The target is a DUF2255 family protein from a Gammaproteobacteria bacterium.

Target sequence: MGGRAGGARRGTVSRVPDDWGFSDAVDTVQLETGADAYSVNVWGVAVGPHFYVASSRGGGSRWAQHIVQTPVVRLRIDDAVYPLRASRVEDEAELATVTAAYVRKYEVEQGENFVTTAWVFRLDAREGS

Starting minibinder sequence: MSEAEKKAKEALKNFLKDPTKKNFKILVKNLRIYFKSEGISVSEFIEKKMGSINFFEFMKYIDDIIELLKKEGGNEELVSILEEIKENVD

Folding the sequences together gives this model.
């Protein structure tokens, strides 16, 4: 009886996995960007060994602006926190694959402008981590 | 407060707390009902899109929705929740 329930945070820093397939069961994840404890609830998809998130307003979101200035992010899935680095996906084949993953996971049509207007970020393990 | 307004507020708050695909569908449905019940005129393009809007399109047009509600007046709480969604959900 009595032990202190978890710390101030809901997750612990976790080793970055080799694939993100377990995330298929989780609709909403959290992305922390910038120097402040700014966090957003986002949708995201696993494709191959990578996890992807998207800014529907492209550079118009604060979190996307944070990534432009410093691409260091933390991804929270349930109780786990993963230190990652974001890079913008510009390859059209990769964008098409990610778009298809969103359709499969969330059962929604993306519309013809998703590939051209959203900013899609790939999240990878940080170098030297 | 009208039933349509109450349901729209509740749907927006639930989506803000937990932006699942289910909560998004409830949000879109109740927001459409609210616009109709209040006679809020939307551009023909947005009105057509609201019938089939997906999450990314909703976020793309969220500023237009906010501006529409501001023009109509009396929608300060809905606007406030939408501003929070804009800042905290994607």
């Amino acid at each position: 009886m009595g032990g202190r329930a978890g710390g101030a945070r809901r997750g612990t820093v976790s080793r970055v996995p080799d694939d993100w397939g377990f995330s298929d069961a989780v609709d909403t994840v959290q992305l922390e960007t910038g120097a402040d404890a700014y966090s957003v609830n986002v949708w995201g998809v696993a494709v191959g060994p990578h996890f992807y998130v998207a800014s529907s307003r492209g550079g118009g979101s604060r979190w996307a602006q944070h990534i432009v200035q410093t691409p260091v992010v933390r991804l929270r899935i349930d109780d786990a926190v993963y230190p990652l680095r974001a890079s913008r996906v510009e390859d059209e084949a990769e964008l098409a694959t990610v778009t298809a993953a969103y359709v499969r996971k969330y059962e929604v049509e993306q519309g013809e402008n998703f590939v051209t207007t959203a900013w899609v970020f790939r999240l990878d393990a940080r170098e030297g981590s | 407060m009208s039933e349509a307004e109450k349901k729209a507020k509740e749907a927006l708050k639930n989506f803000l707390k937990d932006p699942t695909k289910k909560n998004f569908k409830i949000l879109v449905k109740n927001l459409r009902i609210y616009f109709k019940s209040e006679g809020i005129s939307v551009s023909e393009f947005i009105e057509k899109k609201m019938g089939s809007i997906n999450f990314f399109e909703f976020m793309k047009y969220i500023d237009d929705i906010i501006e529409l509600l501001k023009k109509e007046g009396g929608n300060e709480e809905l606007v406030s929740i939408l501003e929070e969604i804009k800042e905290n959900v994607d």

All structures and outcomes below come from computational prediction, and none is a laboratory measurement.

## Round 1: positions 19 and 55

The binder mutations P19V+F55V are predicted to destabilize the complex relative to the starting design. Originally, loop residue P19 hydrogen-bonds through its backbone to target T28 and W43 and rests against target T28 and N41, while binder F55, in helix 4, also lies against W43. The mutant cannot be placed on the target with confidence, so its contacts are unknown and neither valine can be singled out. The starting design remains the incumbent.

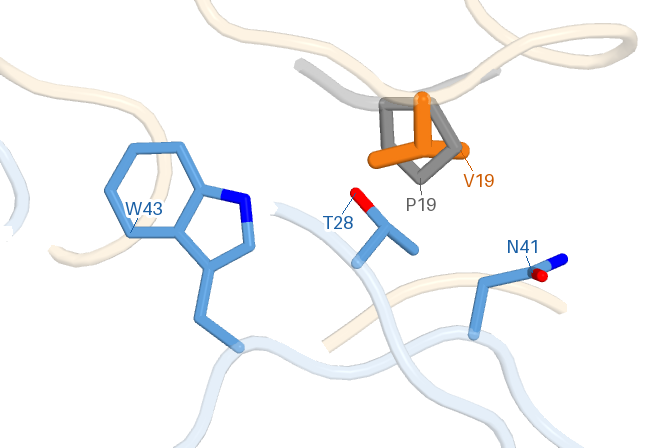
P19V beside target T28, N41 and W43, with the old side chain in gray, the new one in orange and target residues in blue. The close-ups each come from a single predicted structure, whose polar contacts are dashed; the text follows the consensus of the predictions, so the two can differ.

## Round 2: positions 19 and 89

P19L+V89A ranks worse than the incumbent. Binder L19 reproduces the contacts of proline, and terminal loop residue 89 stays at the fringe of the site, near target N41. However, binder K21 loses its backbone hydrogen bond to target D27 and its contact with target W43. Removing the rigid proline may loosen the neighboring residues, although V89A could also contribute.

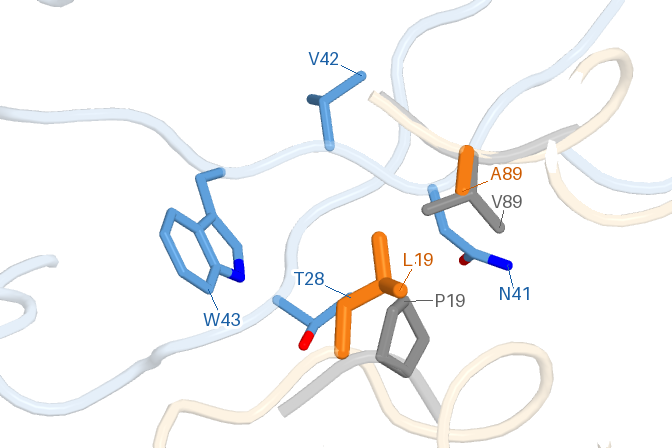
P19L+V89A with target T28, N41, V42 and W43.

## Round 3: positions 54 and 55

With N54D+F55L, predicted affinity is essentially unchanged. Binder loop residue 54 stays against target V108 and now hydrogen-bonds to target Q110, while L55 takes over the contact with target W43. Binder E57 also gains a hydrogen bond to target N113. An aliphatic side chain thus appears able to cover W43, but the added hydrogen bonds bring no net benefit, and the pair is not kept.

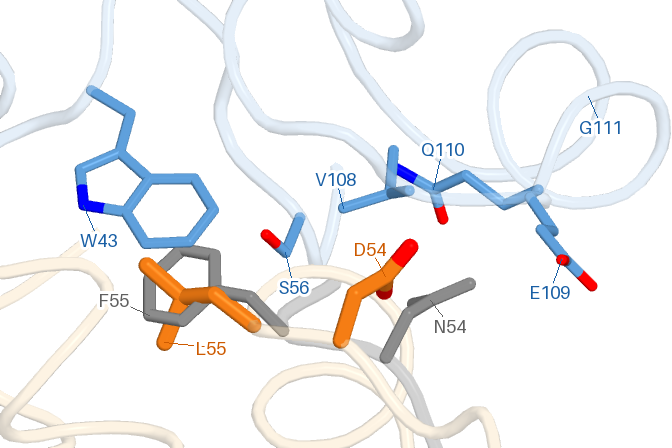
N54D+F55L with target W43, V108, E109 and Q110.

## Round 4: position 40

I40L is predicted to stabilize the complex and gives a new incumbent. Neither isoleucine nor leucine at this binder loop position makes a persistent contact with the target. Elsewhere, binder K60 comes to lie against target T117. A small adjustment within the binder may be responsible, but the mutated residue's own contacts offer no explanation.

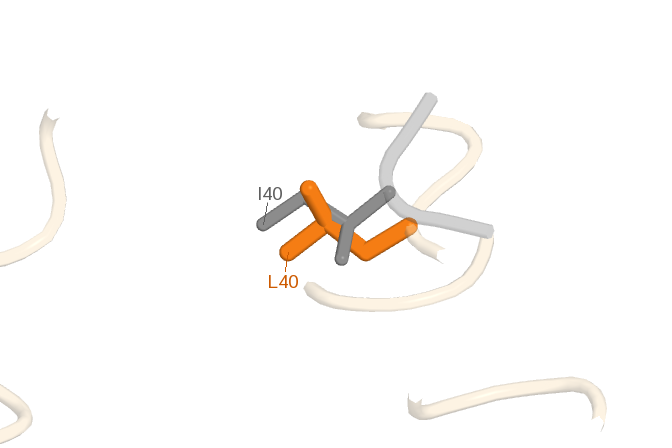
I40L, with no target residue near enough to be drawn.

## Round 5: position 16

Predicted affinity falls with L16P. In binder helix 1, both the old and new residues only graze target N41, so the contacts do not explain the loss. Proline lacks the amide hydrogen used in helical hydrogen bonding, and it may distort the approach to the loop that carries binder P19.

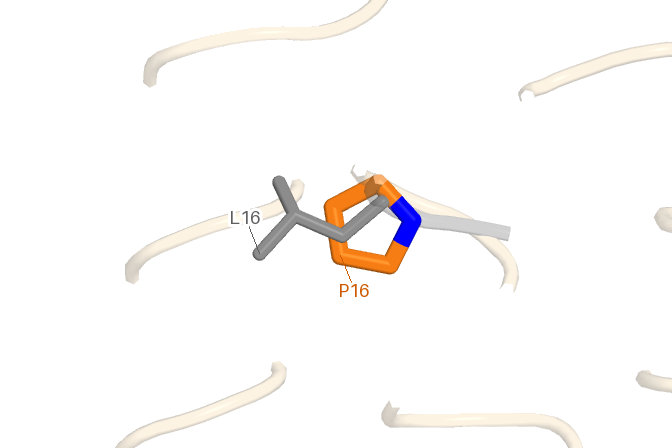
L16P, shown without target residues because none is close enough.

## Round 6: positions 28 and 57

V28Q+E57A ranks better, and both mutations join I40L in the incumbent. Binder position 28, in helix 2, has no lasting target contact before or after. In helix 4, alanine removes the marginal contact of E57 with target N113, and binder K21 also ceases to rest against target D27. These changes do not account for the gain, which cannot be assigned to either mutation.

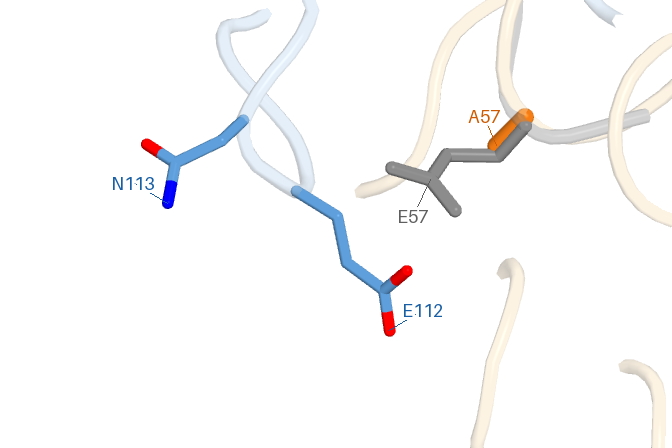
E57A with target E112 and N113.

## Round 7: positions 18 and 19

D18I+P19K is predicted to destabilize the complex severely. Binder loop residue 18 loses its faint contact with target T28. K19 lies against target T28, V42 and W43, but gives up proline's contact with N41 and the backbone hydrogen bond to W43. Binder T20 also slips from target D27, and binder K21 loses a salt bridge to target E107. Although binder M59 gains contact with target S56, the pattern suggests a disturbed loop.

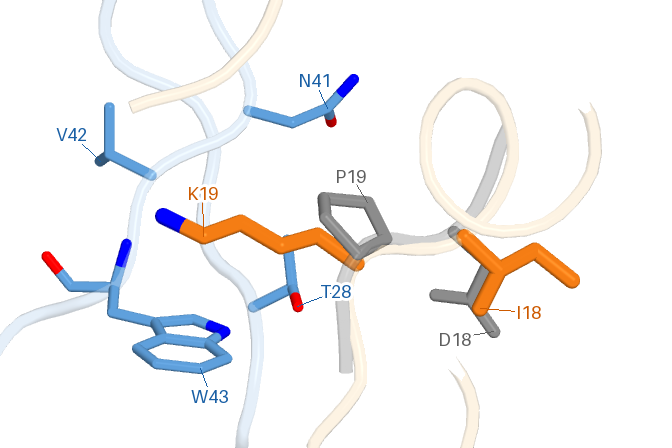
D18I+P19K with target T28, N41, V42 and W43.

## Round 8: positions 86 and 87

K86W+E87H, in binder helix 5, lowers predicted affinity. Tryptophan removes the positive charge that K86 holds near target R57, but also loses the backbone hydrogen bond to that arginine. H87 keeps the backbone hydrogen bond to target Y38 while forfeiting the salt bridge to target R62. The bridge from binder D63 to target R57 disappears as well. These losses plausibly outweigh any relief of charge repulsion.

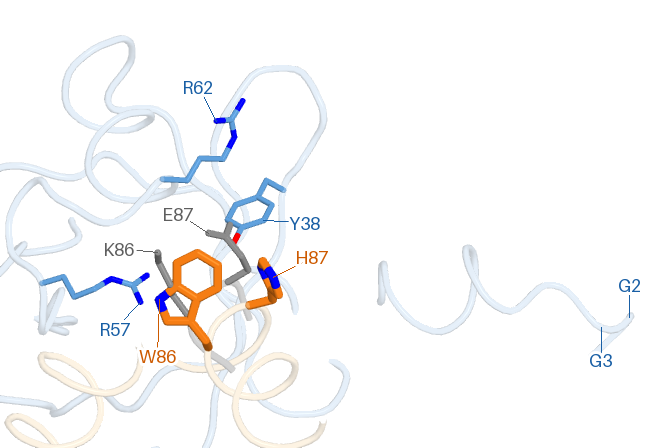
K86W+E87H with target Y38, R57 and R62.

## Round 9: position 84

E84D ranks about level with the incumbent and is not retained. The mutation shortens an acidic side chain in binder helix 5 while preserving its charge. Neither version engages the target consistently, which fits the neutral result.

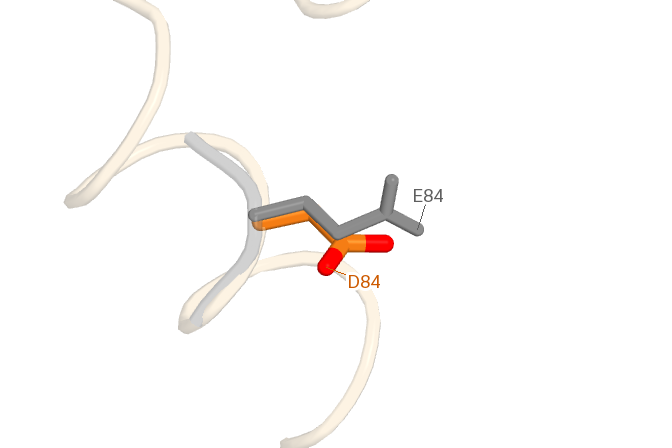
E84D, with no target residue within drawing range.

## Round 10: positions 56 and 87

The F56L+E87W mutant ranks worse. In binder helix 4, F56 touches both Y102 and F114 of the target, whereas the smaller leucine reaches only F114. Binder W87 lies against target R62 but cannot form glutamate's salt bridge, and the link from binder D63 to target R57 is again lost. Reduced aromatic contact and poorer charge pairing are both plausible causes, and this round cannot separate them.

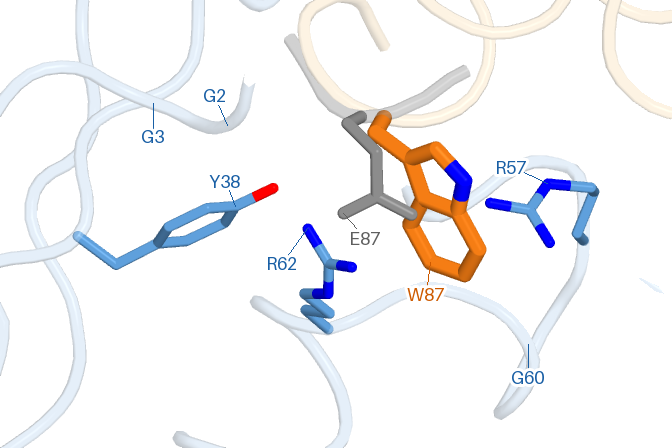
E87W with target Y38, R57 and R62.

## Round 11: positions 55 and 88

F55H+N88Y leaves the predicted stability of the complex about the same. Binder H55 still meets target W43. In helix 5, Y88 preserves the main-chain hydrogen bond with target N41 and adds contact with target Y38, while binder F56 gains contact with target V108. Both mutated positions appear tolerant, unless their effects cancel, and the incumbent stands.

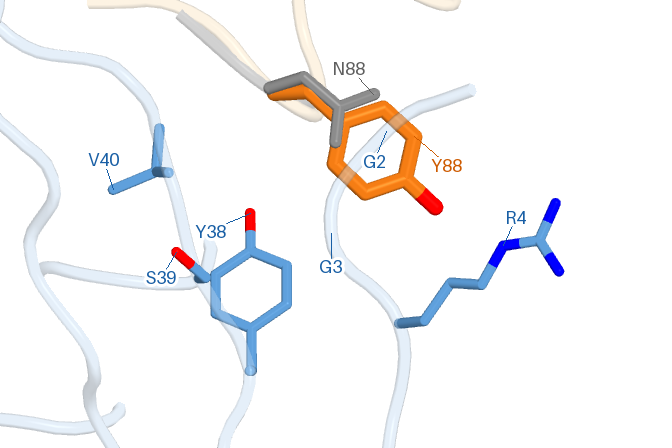
N88Y with target Y38, S39 and V40.

## Round 12: positions 20 and 59

Predicted affinity falls sharply with T20N+M59W. Binder loop residue 20 keeps its contact with target D27. In helix 4, M59 only skims target S56 and R57, whereas W59 presses against S56. Binder K21 and F55 gain contacts with target D27 and V108, respectively, but binder D63 loses its salt bridge to R57. The bulky indole may crowd this target loop, though an effect of T20N cannot be excluded.

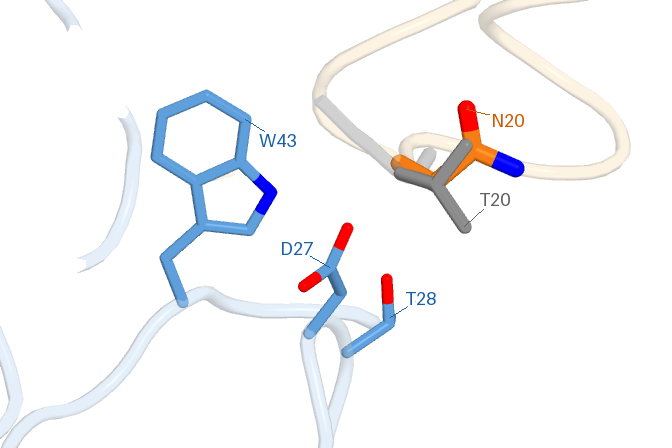
T20N with target D27, T28 and W43.

## Round 13: positions 54 and 90

N54R+D90Q ranks far worse. D90, the binder's last residue, nestles against target S55 and W63 and hydrogen-bonds to the W63 side chain and to both the side chain and backbone of target S56. The longer, neutral glutamine retains only the main-chain hydrogen bond with target N41. Binder R54 rests against target E109, losing the hydrogen bond to its backbone and the contact with target V108. Binder K21 regains target D27 but loses its salt bridge to target E107. The dismantled network at position 90 is a likely contributor.

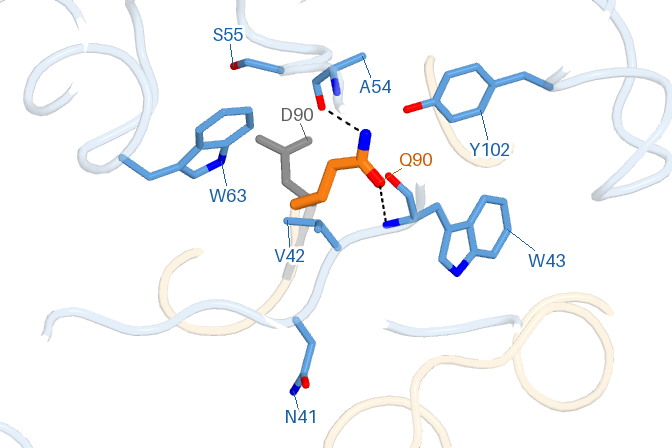
D90Q with target N41, A54, S55 and W63.

## Round 14: position 19

P19I alone is predicted to destabilize the complex strongly. Isoleucine still touches target T28 and N41, but the backbone hydrogen bond to target W43 is lost, as is the contact of binder T20 with target D27. A new backbone hydrogen bond from binder N88 to N41 does not compensate. This round isolates position 19 and suggests that proline supplies a loop geometry that hydrophobic bulk cannot replace.

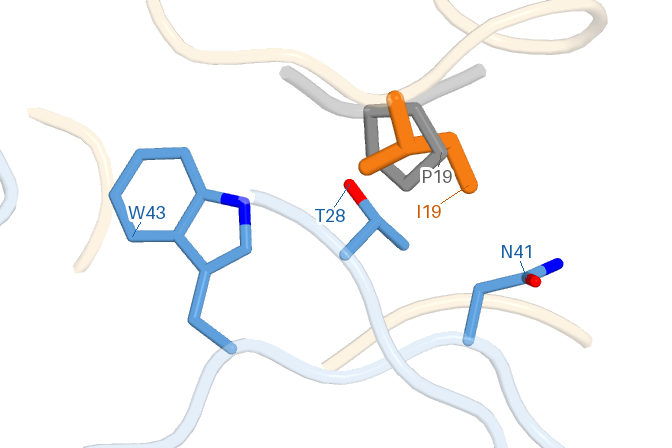
P19I with target T28, N41 and W43.

## Round 15: position 62

I62L has no appreciable effect on predicted affinity and is set aside. In binder helix 4, isoleucine brushes target R57, while leucine makes no sustained target contact. That peripheral interaction seems to contribute little.

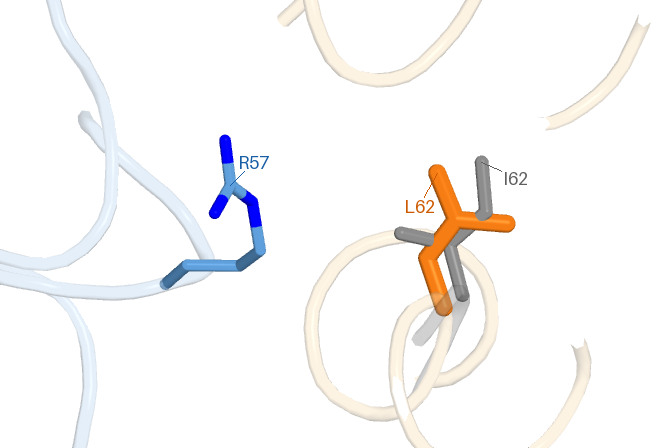
I62L with target R57.

## Round 16: position 60

The ranking holds roughly steady with K60N, and lysine stays in the incumbent. In binder helix 4, asparagine replaces lysine's side-by-side contact with target T117 with a hydrogen bond to the same residue, and binder M59 settles against target S56. A positive charge is apparently not essential here.

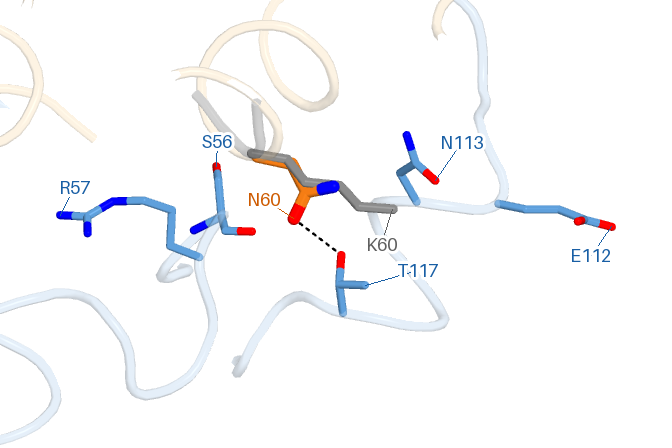
K60N with target S56, R57, N113 and T117.

## Round 17: position 88

N88K ranks on a par with the incumbent and is not adopted. The main-chain hydrogen bond with target N41 persists, and binder E87 adds a hydrogen bond to target Y38. Together with the tyrosine variant, this suggests that binder position 88 contributes mainly through its backbone.

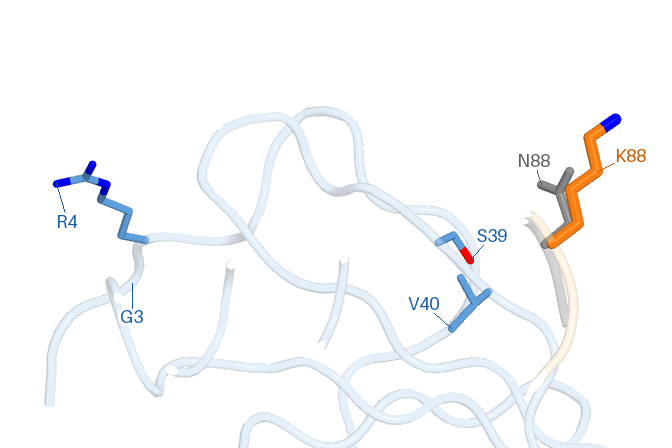
N88K with target R4, S39 and V40.

## Round 18: position 90

D90N causes a large fall in predicted affinity. Binder N90 keeps the main-chain hydrogen bond with target N41 and bonds to the backbone of target A54 and S56. However, it loses the hydrogen bonds to the side chains of target S56 and W63, along with the close fit against S55 and W63. The salt bridge from binder D63 to target R57 also breaks, and gains by binder K21 and K60 at target D27 and T117 do not make up the difference. Because asparagine is nearly the same size as aspartate, the carboxylate itself appears to be what this site needs.

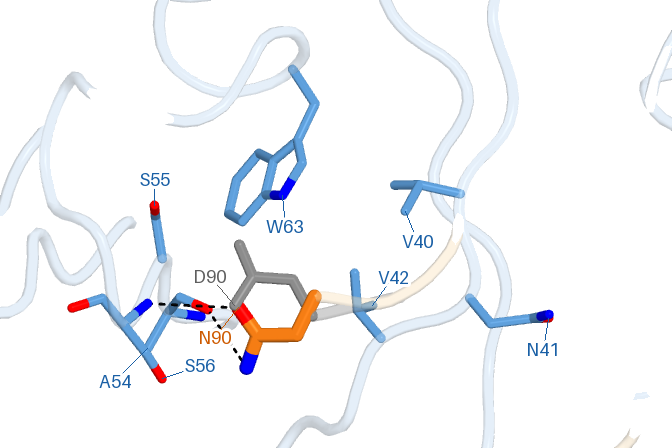
D90N with target N41, A54, S55, S56 and W63.

## Round 19: positions 34 and 60

Y34F+K60R is predicted to stabilize the complex, and both mutations are carried forward. Binder position 34, in helix 2, has no persistent target contact with or without its hydroxyl group. R60 lies against target T117 as lysine does, and binder F56 extends its contacts to target V108. Helix 4 may sit more snugly, but the same V108 contact appears in round 11 without a gain, so the cause remains uncertain.

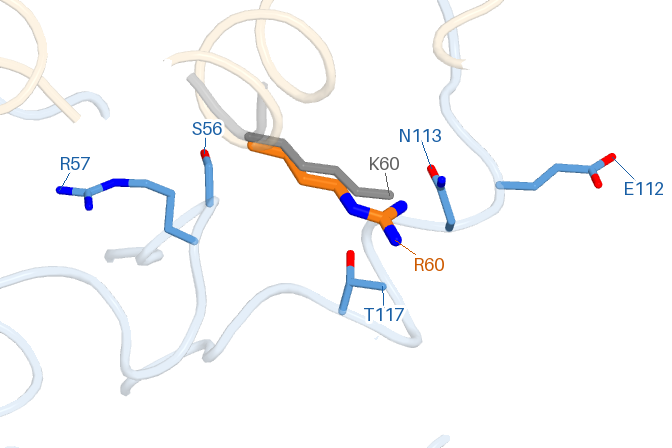
K60R with target S56, R57, N113 and T117.

## Final design and target preferences

The best design is the round 19 incumbent, V28Q+Y34F+I40L+E57A+K60R. It ranks far better than the starting design, and its interface is predicted with confidence.

Final sequence: MSEAEKKAKEALKNFLKDPTKKNFKILQKNLRIFFKSEGLSVSEFIEKKMGSINFFAFMRYIDDIIELLKKEGGNEELVSILEEIKENVD

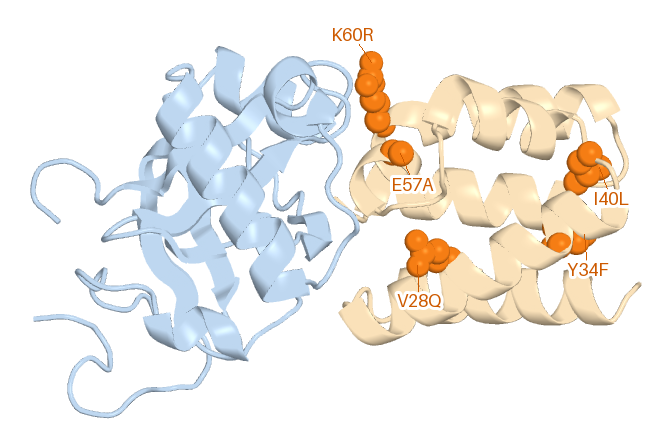
The whole final complex, with the target in pale blue, the binder in pale orange and side chains that differ from the start as orange spheres.

The predictions most clearly favor keeping binder P19 and D90, each of which is costly to replace on its own. Proline presents the loop backbone to target T28 and W43, while the terminal aspartate hydrogen-bonds to target S56 and W63 and pairs its main chain with target N41.

With less direct evidence, they favor an aromatic residue at binder position 56, against target Y102, V108 and F114. They also favor complementary charges: binder E87 with target R62, binder D63 with target R57, and binder K21 and K25 with target E107. Binder F24 and F55 cover target W43 in the final model, and leucine or histidine appears acceptable at 55. Positions 60 and 88 tolerate varied side chains, and conservative changes at 62 and 84 are neutral.

The predictions disfavor replacing P19, turning D90 into an amide, or placing proline at binder position 16. Removing the acid at 87 or adding tryptophan at 59 also looks risky, although these are tested only in pairs. Extra contacts alone do not ensure a better ranking, and the retained mutations lie mostly away from the target. The favored approach is to preserve the anchoring residues and vary the binder around them.